A minibinder against the thyrostimulin beta-5 subunit

A tryptophan on a beta strand is the most distinctive residue of this site on the thyrostimulin beta-5 subunit of Conus victoriae, the target of a 75-residue minibinder. All structures and binding outcomes here are model predictions, and experiments might show otherwise.

Target sequence: TLVDPRTTLQCHVRSYTFRATKPPIVNENGDPVTCQGDVRVSSCWGRCDSSEIGDYKMPFKISNHPVCTYTGRVSRTVRLSQCAGYPDPTVQVFDATGCACQFCNSETQLCEKLNG

Starting binder: NKRLKKYKKFIKEVLKELKKRGFSDDFFLDAIGFDLNNEKEAKQFIYNLAQIFFEQPQIMSMKEFLKIYKKVFYQ

Computed backbone of the complex, before any changes:
Amino acid sequence: TLVDPRTTLQCHVRSYTFRATKPPIVNENGDPVTCQGDVRVSSCWGRCDSSEIGDYKMPFKISNHPVCTYTGRVSRTVRLSQCAGYPDPTVQVFDATGCACQFCNSETQLCEKLNG
Amino acid sequence: NKRLKKYKKFIKEVLKELKKRGFSDDFFLDAIGFDLNNEKEAKQFIYNLAQIFFEQPQIMSMKEFLKIYKKVFYQ
């Protein structure tokens, strides 16, 4: 099936695999203990079509800074595979169940100024 | 093109930090669908990264992400 680059480029749910690492600790014998493992998550990625007006005067202008973010998500706890001797070998991750372009809302989205 | 140079520098520093922490899945940071030599697209790529890290701090905390941002753009 031919893939239209513009549809592939738009905000969508996309899987990532990354190696999660927990902070190293020292066990009761004084030995360093590490914890890591590969984790696959679903997250949001892609372009948001907008006529960027510029945030030249309003760095957190909600109507002009759409971001690709989830419309729903579920949390889960993942046990990392390479954690021998580590007290809590788990991490919490989130999987997006839907993604859409949404205008900036500081309670749910990053609204920081990113211009130089 | 001053802003584009800073956007590209910032992206490079974020990737460096992720690799330093053992995050080596370059597919996650693949720029499929973005032309990073275009200022608007580089900015959108950065927003995508910011949003991912905001929603999944296990990859990189927003505090750490913003520290890199300030280093590049305020210095």

At the start, binder Phe34, Phe45, Asn48, Leu49 and Ile52 gather around that tryptophan, target Trp45. Each trial makes several replacements in the parent, the best design so far, and is compared with it.

Trial 1, the Q44D, A50K, E55L and I59V variant, is predicted to bind more strongly than the parent. In the binder's third helix, Glu55 rests against target Tyr70, whereas leucine also reaches Ser43, Arg73, Phe94 and Ala96, a largely nonpolar patch that plausibly prefers an uncharged side chain. Binder Lys50 gains a hydrogen bond to the backbone of target Leu110, Asp44 gains one to target His65, and Val59 stays on target Phe18. The binder shifts, and no single replacement can take the credit. All four are carried forward.

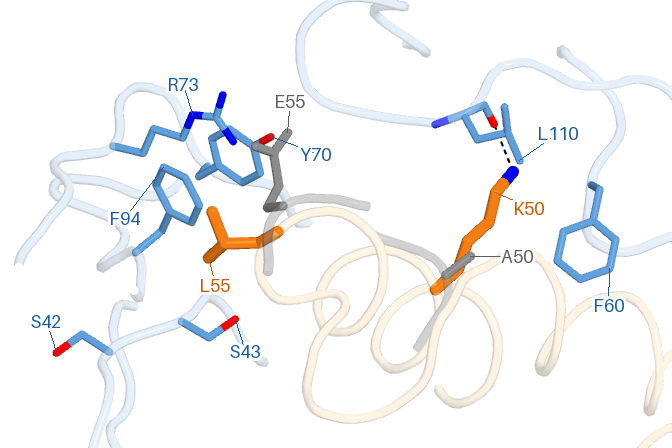
E55L and A50K near target Tyr70, Phe94 and Leu110, with old side chains gray, new ones orange and target residues blue. In every panel, a dashed line is a polar contact in that particular model; a bond that most other predictions lack is treated as absent in the text.

In trial 2, D26E with I52V is predicted to harm binding. Binder Glu26 gains a salt bridge to target Arg40, and Val52 still meets target Tyr16 and Trp45. However, the binder moves, taking its Leu49 off Trp45 and its Lys50 off target Leu110. Valine, a carbon smaller than isoleucine, may fill the space beside the rings less well. The parent stays.

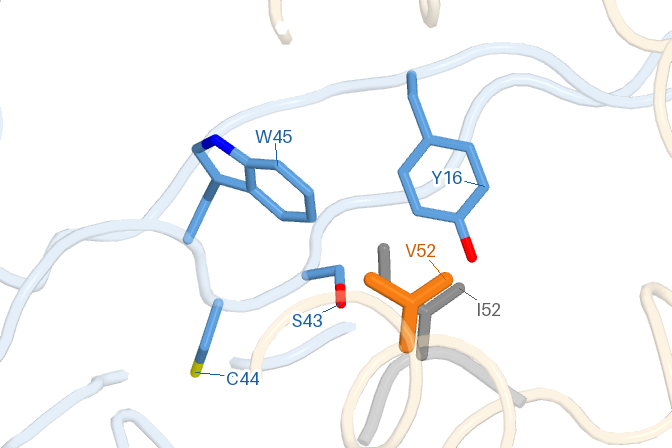
I52V beside target Tyr16 and Trp45.

With K40Y, F54Q and Q56N in trial 3, the modelled association improves. In a binder loop, the shorter Asn56 gives up target Phe18 and Val93 but keeps the hydrogen bond to the Phe94 backbone and settles against that residue. Binder Gln54 loses the phenylalanine's packing around target Leu110, and Tyr40 only grazes the target. These contacts do not readily explain the gain. All three replacements join the parent.

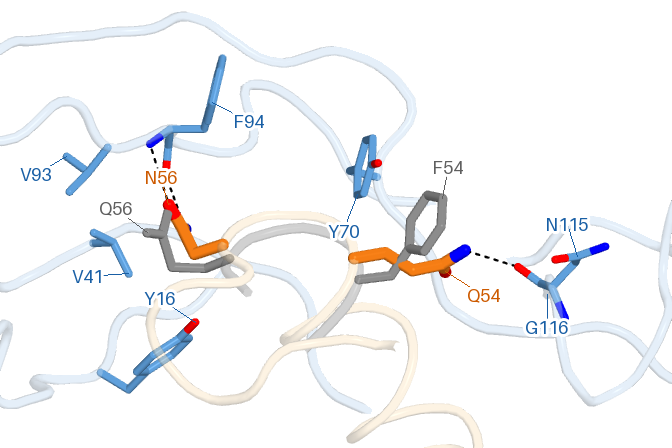
Q56N and F54Q with target Tyr70, Val93 and Phe94.

Trial 4 brings G33Y, F34M and E39V: a probable wash for predicted binding. Binder Met34 lies on target Leu9 instead of Trp45 and Arg47, while Tyr33 and Val39 find little to hold. The ring at binder position 34 thus appears dispensable, at least in this combination. The parent is unchanged.

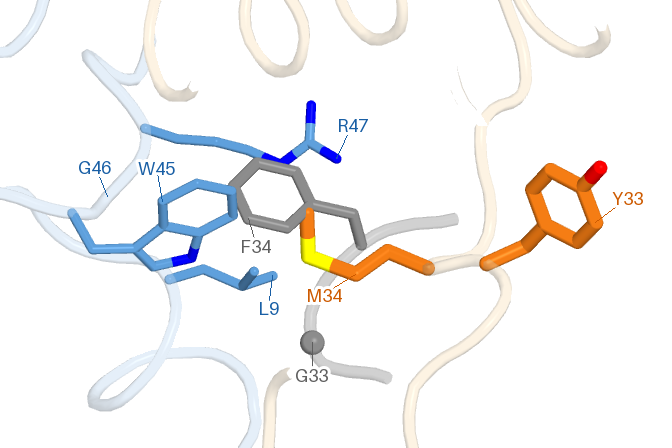
F34M and G33Y with target Leu9, Trp45 and Arg47.

Trial 5 assesses F34I with D44F, and predicted binding is far weaker than the parent's. Binder Ile34 makes no lasting contact, and Phe44 takes over target Trp45, Gly46 and Arg47. The binder shifts, breaking the salt bridges from its Asp30 and Glu41 to target Arg14 and Arg47. Supplying the ring from the third helix may force a poorer overall fit. Neither replacement is kept.

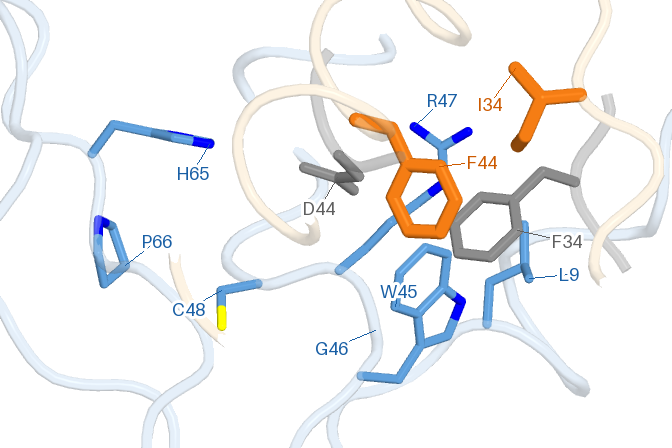
D44F and F34I around target Trp45, Gly46 and Arg47.

Computed for E39I, N48F, Q54I and L66Q in trial 6: far weaker binding. Binder Asn48 both lies against target Trp45 and hydrogen bonds to the Gly46 backbone, and a phenylalanine side chain can only do the former. Binder Phe45 and Leu49 also leave Trp45, suggesting that the added bulk disturbs its neighbours. New packing by binder Ile54 and Gln66 does not compensate, and the parent stands.

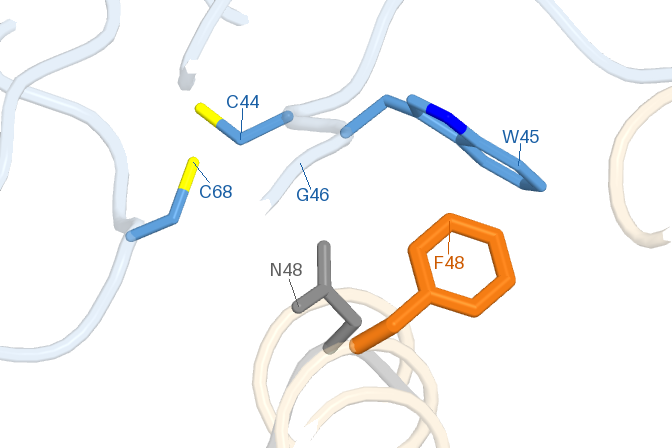
N48F beside target Trp45 and Gly46.

Trial 7, the D30E, N48Q, N56Q and L66K variant, is expected to bind more weakly than the parent. Binder Glu30, Gln48 and Gln56 retain their polar links to target Arg14, Gly46 and Phe94, and Lys66 adds a salt bridge to target Glu112. Yet the binder moves and its Leu49 leaves target Trp45. Making the same links with longer side chains may displace the surrounding packing. The set is dropped.

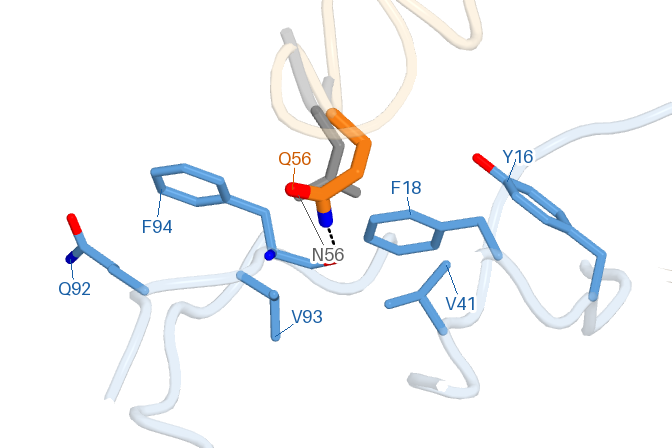
N56Q with target Phe18, Val93 and Phe94.

For binding to the target, F23V with Y69R in trial 8 is predicted to be beneficial. In the binder's fourth helix, Arg69 trades the tyrosine's contact with target Leu114 for packing and a salt bridge with Glu112. Binder Val23 largely lets go of target Phe18. The new charge pair is an attractive explanation, though neither replacement is tested alone. Both are carried forward.

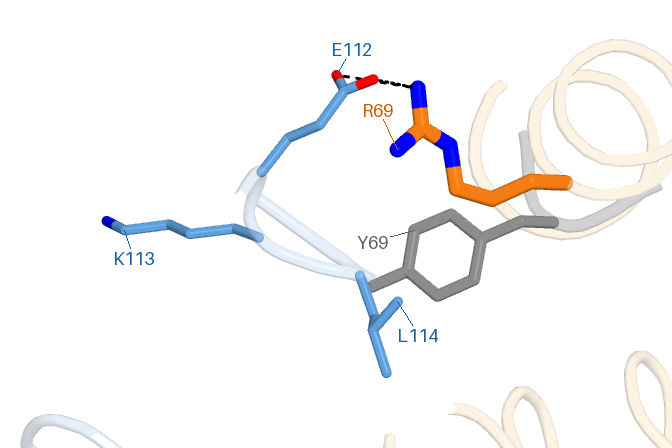
Y69R near target Glu112 and Leu114.

With G22W, V23T, Y40K and Q58S in trial 9, the modelled association seems to hold. Binder Thr23 meets target Phe18, and Lys40 hydrogen bonds to the backbone of target Cys48, while Trp22 hardly engages. Binder Ser58 exchanges target Phe18 and Gln92 for a backbone pairing with Thr21, and some packing on target Tyr16 and Trp45 disappears. Gains and losses may cancel, and the parent remains.

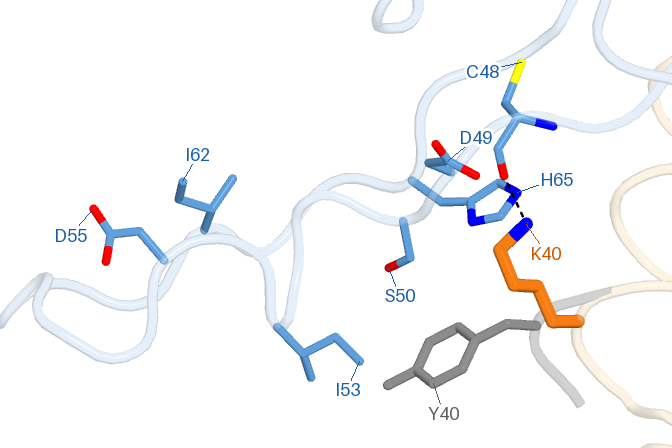
Y40K among target Cys48, Ser50, Asp55 and His65.

Trial 10 brings N48F, K50Q and R69Y: a large predicted impairment. Binder Phe48 again forfeits the hydrogen bond to target Gly46, Gln50 loses the one to target Leu110, and Tyr69 gives up the salt bridge to target Glu112. The tyrosine finds other partners as the binder shifts, but these apparently cannot replace the lost polar anchors. Nothing is kept.

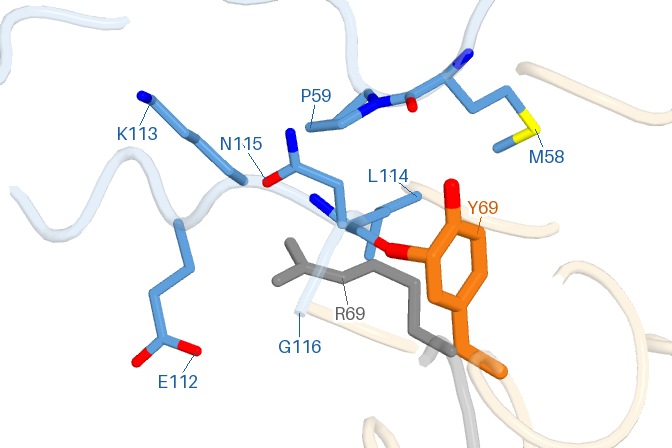
R69Y with target Met58, Glu112, Leu114 and Asn115.

Trial 11 assesses S24D, F27I and L55Q, and computed binding is far weaker than the parent's. Binder Gln55 stays in the leucine's patch and hydrogen bonds to target Ser43, Tyr70 and nearby backbone. Binder Asp24 gains a salt bridge to target Arg40, and Ile27 still touches target Tyr16 and Trp45. The contacts alone do not explain the drop. Stripping water from an amide may cost more than its new bonds repay, or the ring of Phe27 may be missed. The parent is retained.

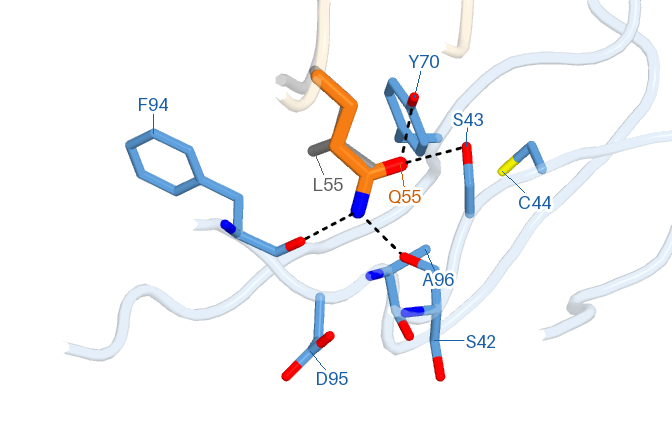
L55Q among target Ser43, Tyr70, Phe94 and Ala96.

Computed for D26E and Q51S in trial 12: weaker binding. Binder Glu26 preserves the salt bridge to target Arg40. Binder Gln51 spans target Cys44 and Thr69, whereas the short serine bonds to Thr69 and the Cys68 backbone and abandons Cys44. Binder Phe27, Phe45 and Leu49 all lose the adjacent Trp45, so glutamine's reach may help hold that strand close. Both replacements are set aside.

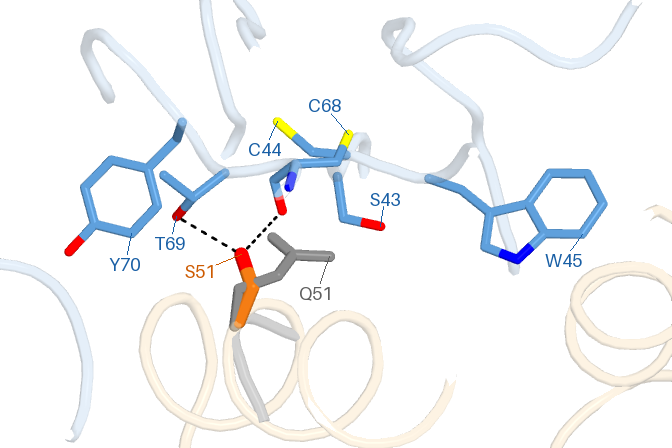
Q51S with target Cys44, Cys68 and Thr69.

Trial 13, the Q51S and R69Y variant, is expected to bind more weakly than the parent. Binder Ser51 makes the same exchange of partners, Phe27 again leaves target Trp45, and Tyr69 has no stable contact in place of target Glu112. Recurrence casts suspicion on the serine, although the missing salt bridge could also contribute. The parent stays.

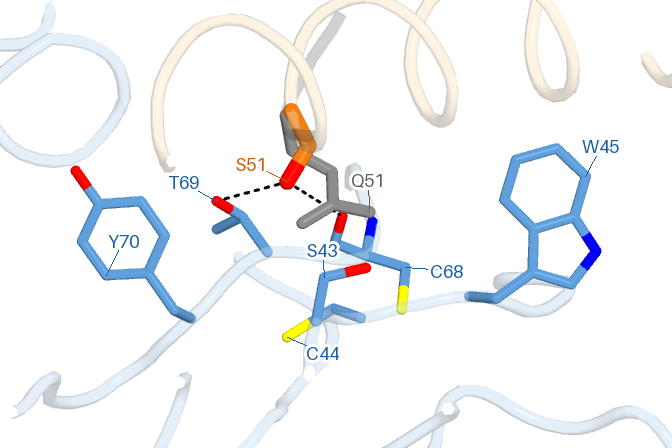
Q51S near target Cys44, Trp45 and Thr69.

For predicted binding, D26Y, Y40N, L66Y and Y74N in trial 14 are of little consequence. Binder Tyr26 swaps the salt bridge with target Arg40 for packing on Tyr16. Binder Asn40 and Tyr66 hydrogen bond to target Glu52 and Glu112 respectively, and position 74 remains out of contact. These positions seem tolerant, but the set is not adopted.

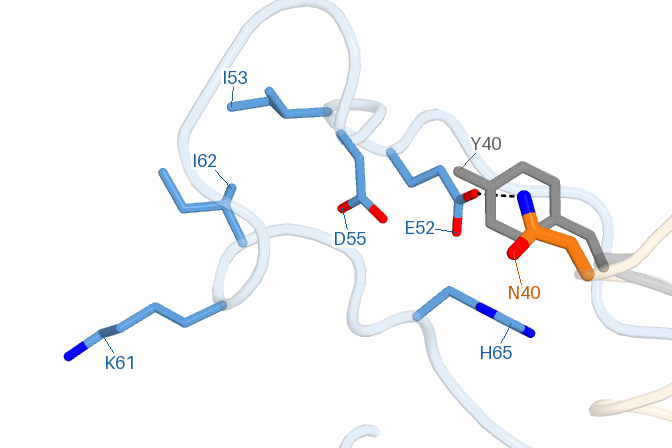
Y40N near target Glu52 and Asp55.

With Y47G and Q51H in trial 15, the modelled association deteriorates sharply. Glycine removes the binder ring that covers target Val67 and Leu114, and its flexibility may also weaken the third helix. Binder His51 bonds to target Thr69 but, like serine, loses Cys44. The binder shifts and its Ser24 loses its hydrogen bonds to target Thr17. Neither replacement is kept.

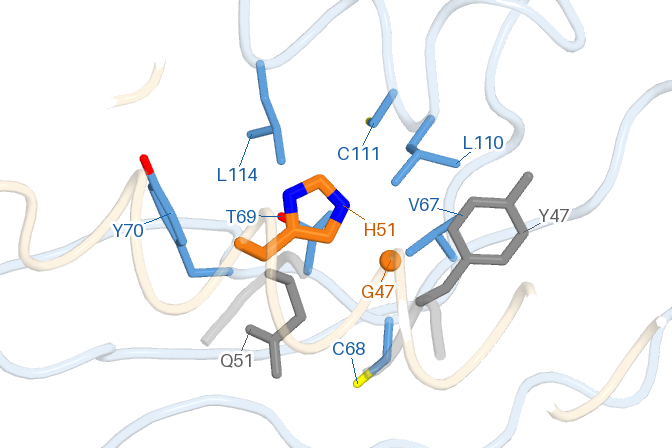
Q51H and Y47G with target Val67, Thr69 and Leu114.

Trial 16 brings S24Q, Y40L and Q58Y: a slight predicted impairment. Binder Gln24 loses the serine's hydrogen bonds to target Thr17, and Leu40 moves from target Asp55 to Ser51. Binder Tyr58 lies on target Phe18 and Val91 but drops the bond to the Gln92 backbone. The added packing may partly offset the lost bonds. The parent stands.

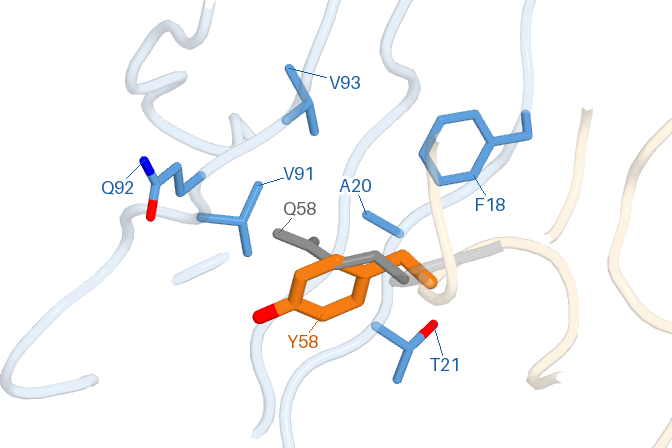
Q58Y with target Phe18, Val91 and Gln92.

The best design overall comes from trial 8 and carries F23V, K40Y, Q44D, A50K, F54Q, E55L, Q56N, I59V and Y69R. It is predicted to bind far better than the start, with moderate confidence in the modelled interface.

Final binder: NKRLKKYKKFIKEVLKELKKRGVSDDFFLDAIGFDLNNEYEAKDFIYNLKQIFQLNPQVMSMKEFLKIRKKVFYQ

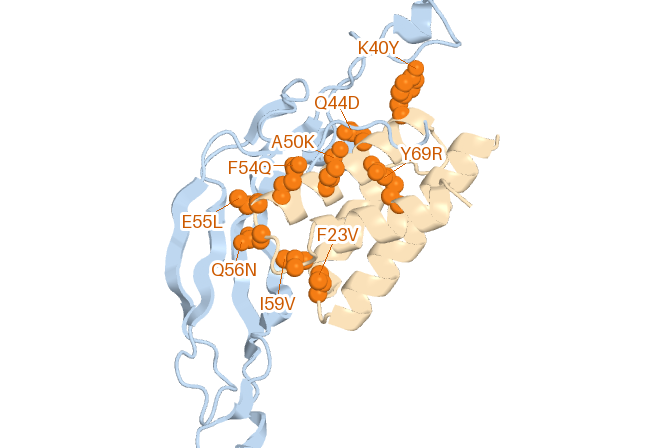
The final complex, with the target pale blue, the binder pale orange and side chains that differ from the start as orange spheres.

The predictions favor a nonpolar cover over target Trp45 and Tyr16, supplied by binder Phe27, Phe34, Phe45, Leu49 and Ile52. They also favor leucine at binder position 55 against target Tyr70 and Phe94, and tyrosine at 47 against target Val67 and Leu114. Around this packing, the preferred polar side chains have a particular reach: binder Asn48, Lys50, Gln51 and Asn56 bond to the target backbone at Gly46, Leu110, Cys44 and Phe94, while binder Asp30 and Arg69 pair with target Arg14 and Glu112. Binder position 40 appears to accept varied chemistry.

Because replacements always come in groups, each preference is an inference. On that basis, the predictions argue against phenylalanine at binder positions 44 and 48, glycine at 47, serine or histidine at 51, a smaller side chain at 52 and a polar one at 55. They give little reward for new hydrogen bonds or salt bridges when packing on target Trp45 loosens in exchange.